The target was an M48 family peptidase from Actinomycetota, possibly a single domain of the protein. Its binding site combined an exposed strand, the loops around it and a partly hydrophobic helical surface.

Target sequence: MGSIRLVDERVSEIRINGLLKEKDMPDIVCEAVIAHELTHYVHGFGSRRPQLYKYPHRGGVVAREMIRRGLGESHYAAKDWINTNWLEFYGEKMKQRNA

Starting design, a 93-residue minibinder: MKVKISPDGKTIEFIQNKKLNFDGEIITIPSPKLTVEFSDDPGTEELGILKIDSDFEPTPEDLLEIAYLAAKPAAKENPPEMLEALEKIKEAQ

The two are predicted to dock like this:
């Protein structure tokens, strides 16, 4: 639901899914997605920060960092919401836009 | 950290104050920054964009504050749910 890349050696750019702006999307999901990408930034993926790990998603490094920074409950709450609700939510929003 | 919100609420700037020491004088300058921009377009292909200066060094507090404030435009119509989530985060910390 998000990505990070380095642009022009001077700026990292995070892009997040536009459905995170929907009013019936819980804020904690949007918060967790943004924090996840910011974690990649501080880990050196898609940024000029020193690269701390060989792979961005191996060994639970993102979850561990979010927990260490006080975002653990956000991380797991967002994960649960997405696992339970995302497919239906996406489908409903696509139907609304095609009507 | 300094936070600037545009008049239309679609741009948020998070600016780090950088302190320079010149022979015992401490001078604070606002650099580097993180900027959040939200698109007006209603499609699912639209993204929120955060642009981060390469020398931006967020503290642990900064990550939470940035993520929280950047998420607020998505919560316009659900303040009670937001307050409940904030209370749970505060109790967990």
């Amino acid at each position: 639901m998000g990505s990070i890349r380095l642009v022009d050696e001077r700026v990292s750019e995070i892009r997040i899914n536009g459905l995170l702006k929907e009013k019936d999307m819980p804020d904690i999901v949007c918060e967790a997605v943004i924090a996840h990408e910011l974690t990649h930034y501080v880990h050196g993926f898609g940024s000029r920060r020193p690269q701390l790990y060989k792979y961005p998603h191996r060994g639970g490094v993102v979850a561990r960092e979010m927990i260490r920074r006080g975002l653990g409950e956000s991380h797991y709450a967002a994960k649960d919401w997405i696992n339970t609700n995302w497919l239906e939510f996406y489908g409903e929003k696509m139907k609304q836009r095609n009507a | 950290m300094k936070v600037k919100i545009s008049p239309d609420g679609k741009t948020i700037e998070f600016i780090q104050n950088k302190k320079l020491n010149f022979d015992g004088e401490i001078i604070t300058i606002p650099s580097p920054k993180l900027t959040v921009e939200f698109s007006d377009d209603p499609g699912t292909e639209e993204l929120g964009i955060l642009k981060i200066d390469s020398d931006f060094e967020p503290t642990p507090e900064d990550l939470l504050e940035i993520a929280y404030l950047a998420a607020k435009p998505a919560a316009k119509e659900n303040p009670p749910e937001m307050l409940e989530a904030l209370e749970k985060i505060k109790e967990a910390q």

Binder residues 48 to 53 formed a strand paired with target Ser12 to Ile16, while the binder's first helix lay against target Ile34, Leu38 and their neighbours. Nothing here was measured; all structures and effects on binding were predicted. Mutations always refer to the binder, and each mutant was built from and compared with the running best, initially the starting design.

## Mutant 1: L47Q, I49F, F56W, P60L

On the binder, loop residue Leu47 lay against target Arg15 and Ile16, and strand residue Ile49 against target Glu13 and Arg15. Phe56 bonded through its backbone to target Tyr41, and Pro60 grazed target Arg69. The mutant was predicted to bind far more weakly, with no reliable placement on the target. Bulkier side chains may have disturbed the strand pairing, but no single mutation could be blamed.

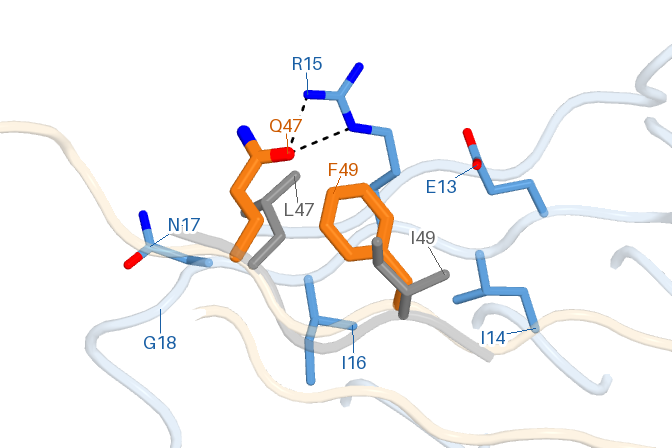
L47Q and I49F near target Glu13 to Gly18, with old side chains gray, new ones orange and target residues blue. Only one of the repeated predictions is pictured each time, with dashes for its possible hydrogen bonds; the text goes by what most predictions agree on, which may be fewer bonds.

## Mutant 2: K51R

Lys51, in the binder's strand, rested on target Val11. Predicted binding was essentially unchanged, and the starting design stayed the running best. Arginine kept that contact and added a salt bridge to target Glu13, perhaps worth little because water competes for exposed charges.

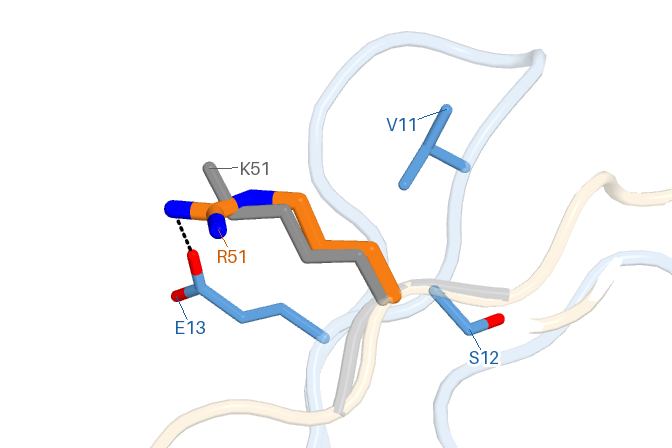
K51R beside target Val11, Ser12 and Glu13.

## Mutant 3: K51R, S54N, L63M

Binder Lys51 touched target Val11. Just past the strand, Ser54 hydrogen-bonded to the target backbone from Glu9 to Val11, while helix residue Leu63 met target Leu38 and Arg69. This combination was predicted to bind more tightly and became the running best.

Arg51 again paired with target Glu13. Asn54 bonded to target Ser12 and the backbones of Arg10 and Arg48, and Met63 extended its reach to target Leu71. Since K51R alone had been neutral, the gain probably involved the amide bridging target segments, the flexible methionine filling a hydrophobic patch, or both.

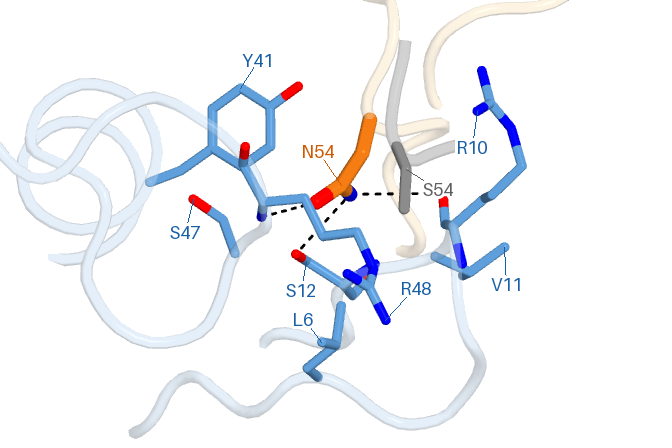
S54N among target Arg10, Ser12, Ser47 and Arg48.

## Mutant 4: P60S

Pro60, early in the binder's first helix, leaned on target Arg69. Serine left predicted binding about the same and was not kept. It made the same contact, suggesting that the proline ring was dispensable.

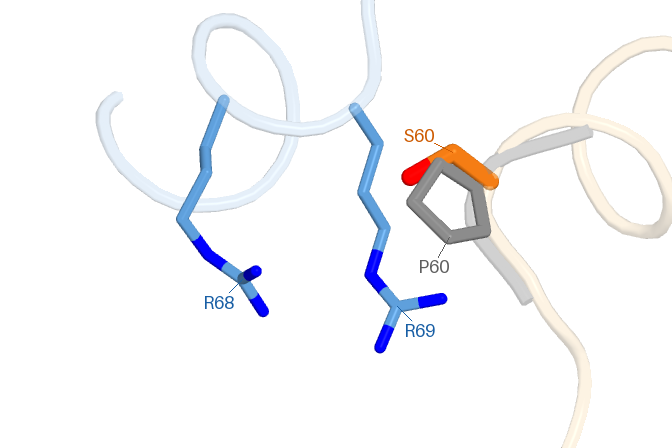
P60S near target Arg68 and Arg69.

## Mutant 5: I52F, N54E, M63L, K72R

Binder Ile52 paired with the backbone of target Ser12 and nestled against Ile14 and Tyr41. Asn54 linked the target's Arg10 and Arg48 loops, Met63 covered target Leu38, Arg69 and Leu71, and Lys72 lay at the edge of target Asp27. The mutations were predicted to diminish binding greatly, leaving no dependable complex. Phenylalanine may have been too large, and glutamate cannot donate hydrogen bonds as asparagine does, but their effects were not separated.

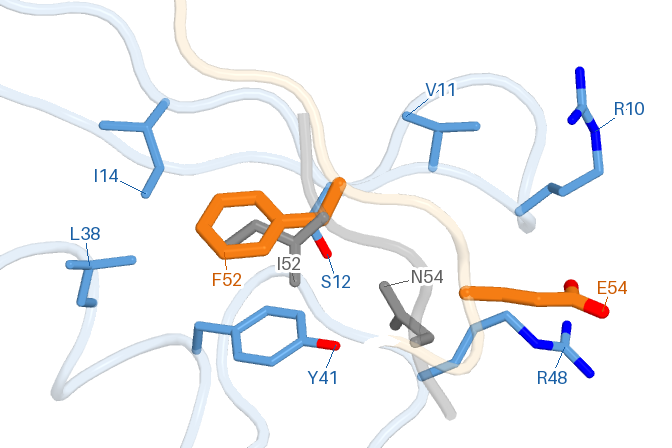
N54E and I52F near target Arg10, Ser12, Ile14, Tyr41 and Arg48.

## Mutant 6: G43P, R51Y, E57D, P58N

In the binder, Gly43 skimmed target Lys21 and Arg97, and Arg51 and Glu57 formed salt bridges with target Glu13 and Arg49, respectively. Pro58 sat against target Tyr41 and Val42. Much weaker binding was predicted, and the binder's position became uncertain. Moving proline from one loop to another might have distorted both approaches to the strand.

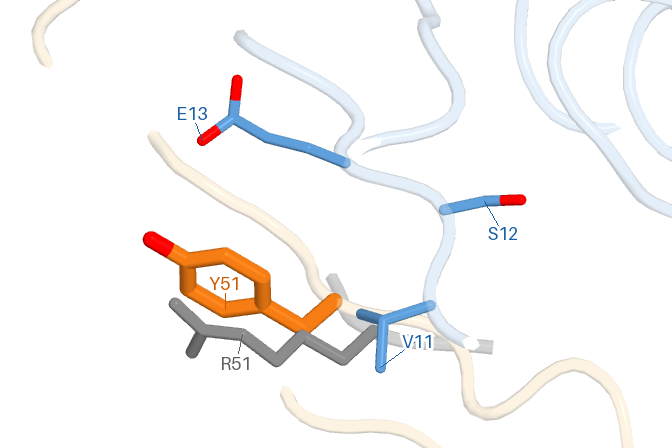
R51Y beside target Val11, Ser12 and Glu13.

## Mutant 7: L47P, L50I, L64R, K76G

Binder Leu47 contacted target Ile16 and Lys21, and strand residue Leu50 paired with target Ile14. Helix residue Leu64 touched target Gly70, while Lys76 only brushed target Lys21. Together the mutations were predicted to boost binding, and all were carried forward.

Pro47 rested on target Arg15, Ile50 added a contact with target Ile34, and Arg64 bonded to the backbone of target Arg69 while lying along Gly70 and Leu71. Gly76 made no lasting contact. Isoleucine favors strands and arginine can reach backbone carbonyls, so either could have helped, though neither was tested alone.

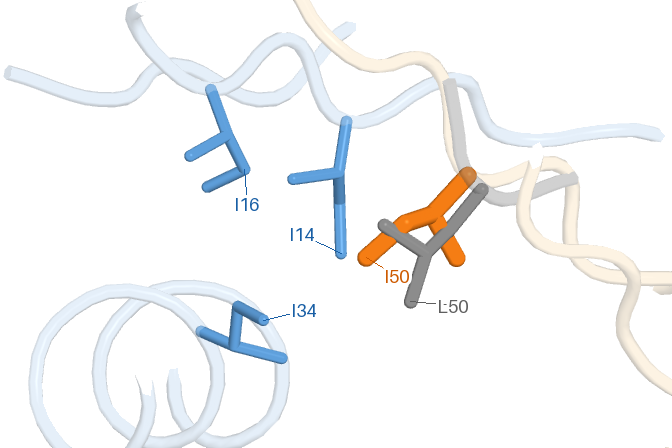
L50I among target Ile14, Ile16 and Ile34.

## Mutant 8: G48Q

Gly48 began the binder's strand, bonded backbone to backbone with target Ile16. The mutant was predicted to bind about as tightly as the running best and was set aside. Glutamine preserved the bond while nearby loop contacts rearranged, suggesting that the backbone mattered most here.

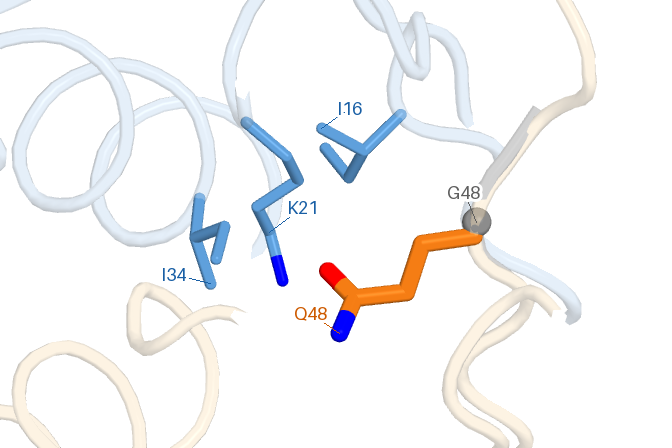
G48Q near target Ile16, Lys21 and Ile34.

## Mutant 9: I50V, R51Y, N54M

Binder Ile50 touched target Ile14 and Ile34, Arg51 met target Val11 and Glu13, and Asn54 bonded to target Arg10, Ser12 and Arg48. Predicted binding fell sharply. Strand pairing survived, but the shorter Val50 lost target Ile34, Tyr51 lost the salt bridge, and Met54 made no side-chain hydrogen bonds. Poorer packing and missing polar bonds may both have contributed.

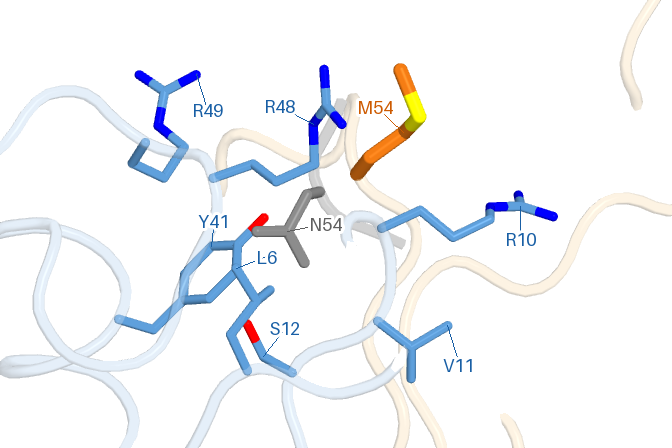
N54M among target Arg10, Ser12, Arg48 and Arg49.

## Mutant 10: R51N

Binder Arg51 lay over target Val11 and paired with Glu13. Asparagine made little difference to predicted binding, and arginine was retained. Asn51 still touched target Val11 but formed no salt bridge, further evidence that this charge pair contributed little.

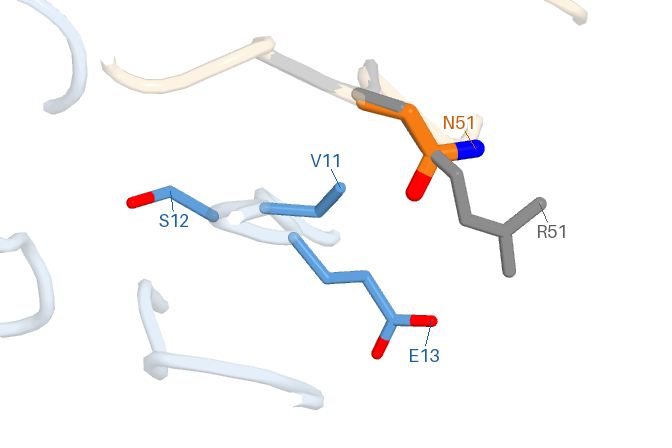
R51N beside target Val11, Ser12 and Glu13.

## Mutant 11: I52Y

Ile52, in the binder's strand, tucked its side chain against target Ile14 and Tyr41. This single mutation was predicted to weaken binding drastically, and no trustworthy arrangement emerged. The space probably could not hold an aromatic ring without disrupting the paired strands, which would also fit the result for the mutant containing I52F.

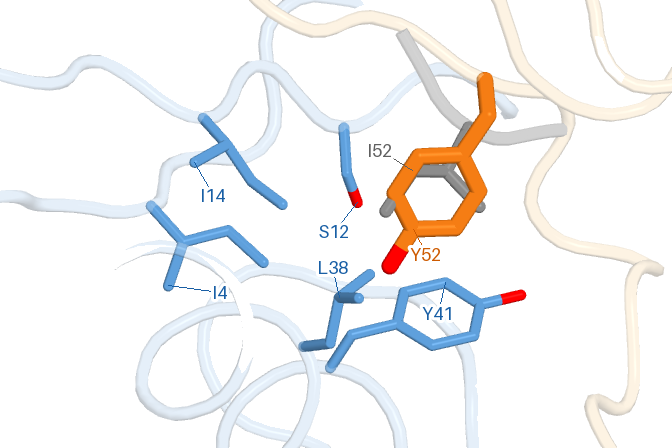
I52Y among target Ser12, Ile14, Leu38 and Tyr41.

## Mutant 12: P47Y, F56E, K72E

Among the binder's loops, Pro47 touched target Arg15, the Phe56 backbone bonded to target Tyr41, and Lys72 formed a salt bridge with target Asp27. The mutant was predicted to bind much more weakly and could not be placed with confidence. Repulsion between Glu72 and target Asp27 was one possible cause, and altered loop shapes another.

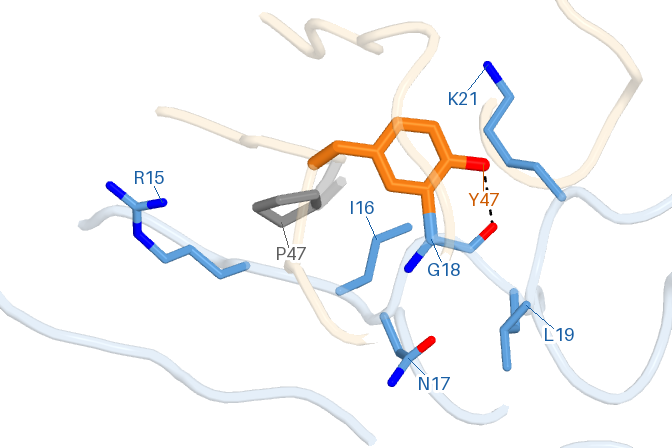
P47Y near target Arg15, Ile16, Gly18 and Lys21.

## Mutant 13: E45L, P60Q, A71E

Binder loop residue Glu45 lay against target Leu19 and Met94, hydrogen-bonded to Tyr90 and paired with Arg97. In the helix, Pro60 touched target Arg69, and Ala71 target Cys30 and Glu31. These mutations were predicted to diminish binding.

Leu45 kept the hydrophobic contacts without the polar ones, and neighbouring backbone bonds to target Gly18 and Leu19 disappeared. Gln60 still touched target Arg69. Glu71 brought negative charge close to target Asp27, whose salt bridge to binder Lys72 was lost. A loosened loop and charge repulsion were both plausible causes.

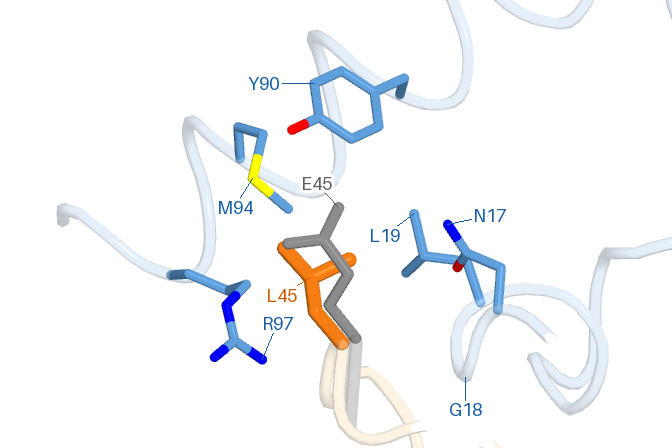
E45L among target Leu19, Tyr90, Met94 and Arg97.

## Mutant 14: T44N, P58Q, A67E, A70S

The backbones of binder Thr44 and Ala70 bonded to target Leu19 and Lys21, respectively. Pro58 met target Tyr41, Val42 and Arg69, and helix residue Ala67 fitted against target Glu31 and Ala35. A large loss of binding was predicted.

The binder shifted: Asn44 moved to target Lys21 and Arg97, Gln58 lost steady contact, and Glu67 and Ser70 ended up by target Arg69. Glutamate in a tight space facing target Glu31 may have helped displace the helix.

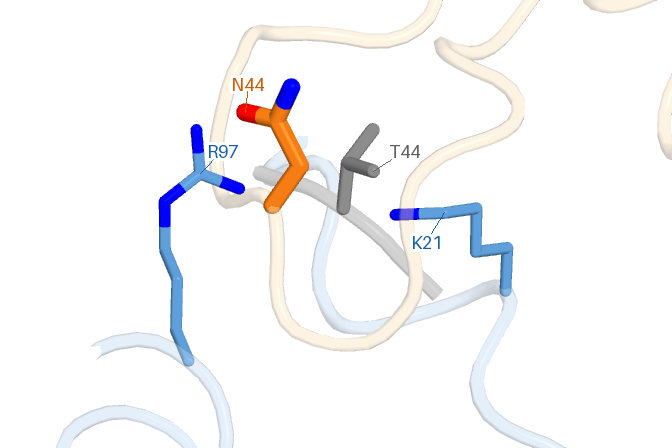
T44N near target Lys21 and Arg97.

## Mutant 15: E45R, R51F, M63F, Y68F

Binder Glu45 engaged target Leu19, Tyr90, Met94 and Arg97, and Arg51 target Val11 and Glu13. Met63 covered target Leu38, Val42, Arg69 and Leu71, while Tyr68 grazed target Glu31. The mutant was predicted to bind more weakly.

Phe51 and Phe68 kept their neighbours, and Phe63 added target Thr39. Arg45, however, lost nearly all contact, and its loop lost backbone bonds to the target, possibly through repulsion from target Arg97.

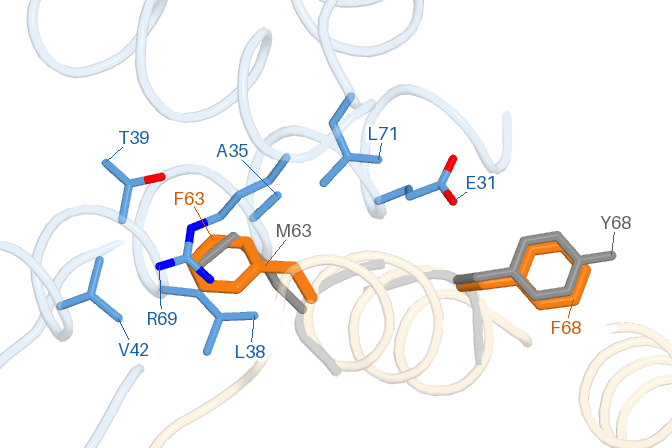
M63F and Y68F near target Glu31, Leu38, Thr39, Val42 and Leu71.

## Mutant 16: E91A

Glu91, in the binder's second helix, had no persistent contact with the target. Alanine was predicted to boost binding, making this mutant the running best. Ala91 was also out of contact, and although binder Ala67 gained a contact with target Ile34, the interface offered no clear explanation.

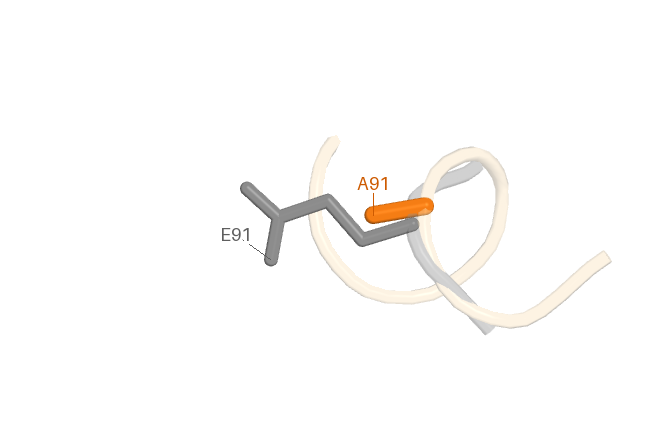
E91A, with no target residue close enough to be drawn.

## Mutant 17: E45M, E46Q, P60R, A71W

Binder Glu45 touched target Leu19 and Met94 and bonded to Tyr90, while Glu46 paired with the backbone of target Gly18. Pro60 met target Arg69, and Ala71 target Cys30 and Glu31. Far weaker binding was predicted.

Met45 lost the bond to target Tyr90, and Gln46 the bond to target Gly18. Arg60 remained against the like-charged target Arg69, and Trp71 met target Cys30 and Ile34. The loop again appeared to loosen, and tryptophan may have crowded the helix.

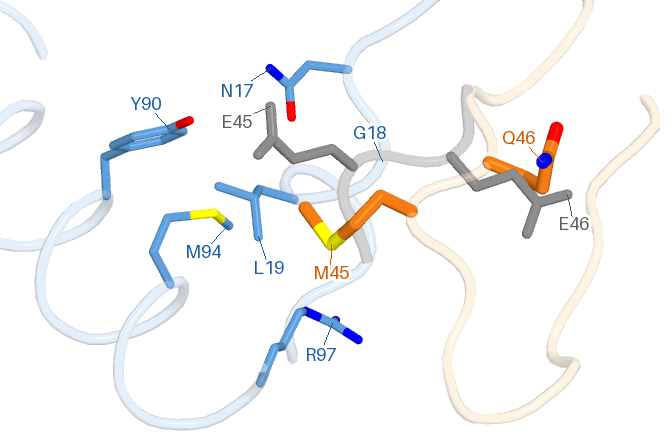
E45M and E46Q near target Gly18, Leu19, Tyr90, Met94 and Arg97.

## What the predictions favored

The best design was mutant 16, carrying L47P, L50I, K51R, S54N, L63M, L64R, K76G and E91A. It had a confidently modelled interface and was predicted to bind far more tightly than the starting design.

Final sequence: MKVKISPDGKTIEFIQNKKLNFDGEIITIPSPKLTVEFSDDPGTEEPGIIRIDNDFEPTPEDMREIAYLAAKPAAGENPPEMLEALEKIKAAQ

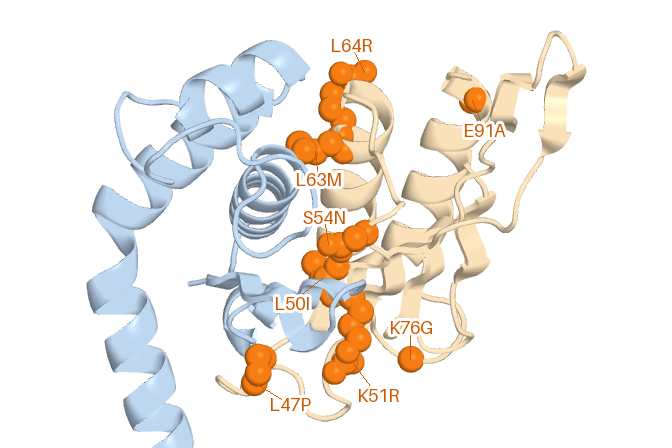
The final complex, with the target pale blue, the binder pale orange and side chains that differ from the start as orange spheres.

The predictions favored a binder strand paired with target Ser12 to Ile16, with branched aliphatic side chains at binder positions 50 and 52 against target Ile14, Ile34 and Tyr41. Beside it, they favored Asn54 bonding to target Ser12 and nearby backbone, and Glu45 reaching target Tyr90. Along the binder's helix, the preferred pattern was hydrophobic Met63 over target Leu38 and Leu71, Arg64 at the backbone of target Arg69, and small residues at 67 and 71, followed by positive Lys72 near target Asp27. Binder positions 48, 51 and 60 tolerated the single mutations tried.

The clearest thing to avoid was tyrosine at binder position 52. With less certainty, because the mutations came in groups, the predictions also disfavored replacing binder Glu45 or Asn54, adding bulk at 67 or 71, and placing acidic side chains near target Asp27 and Glu31.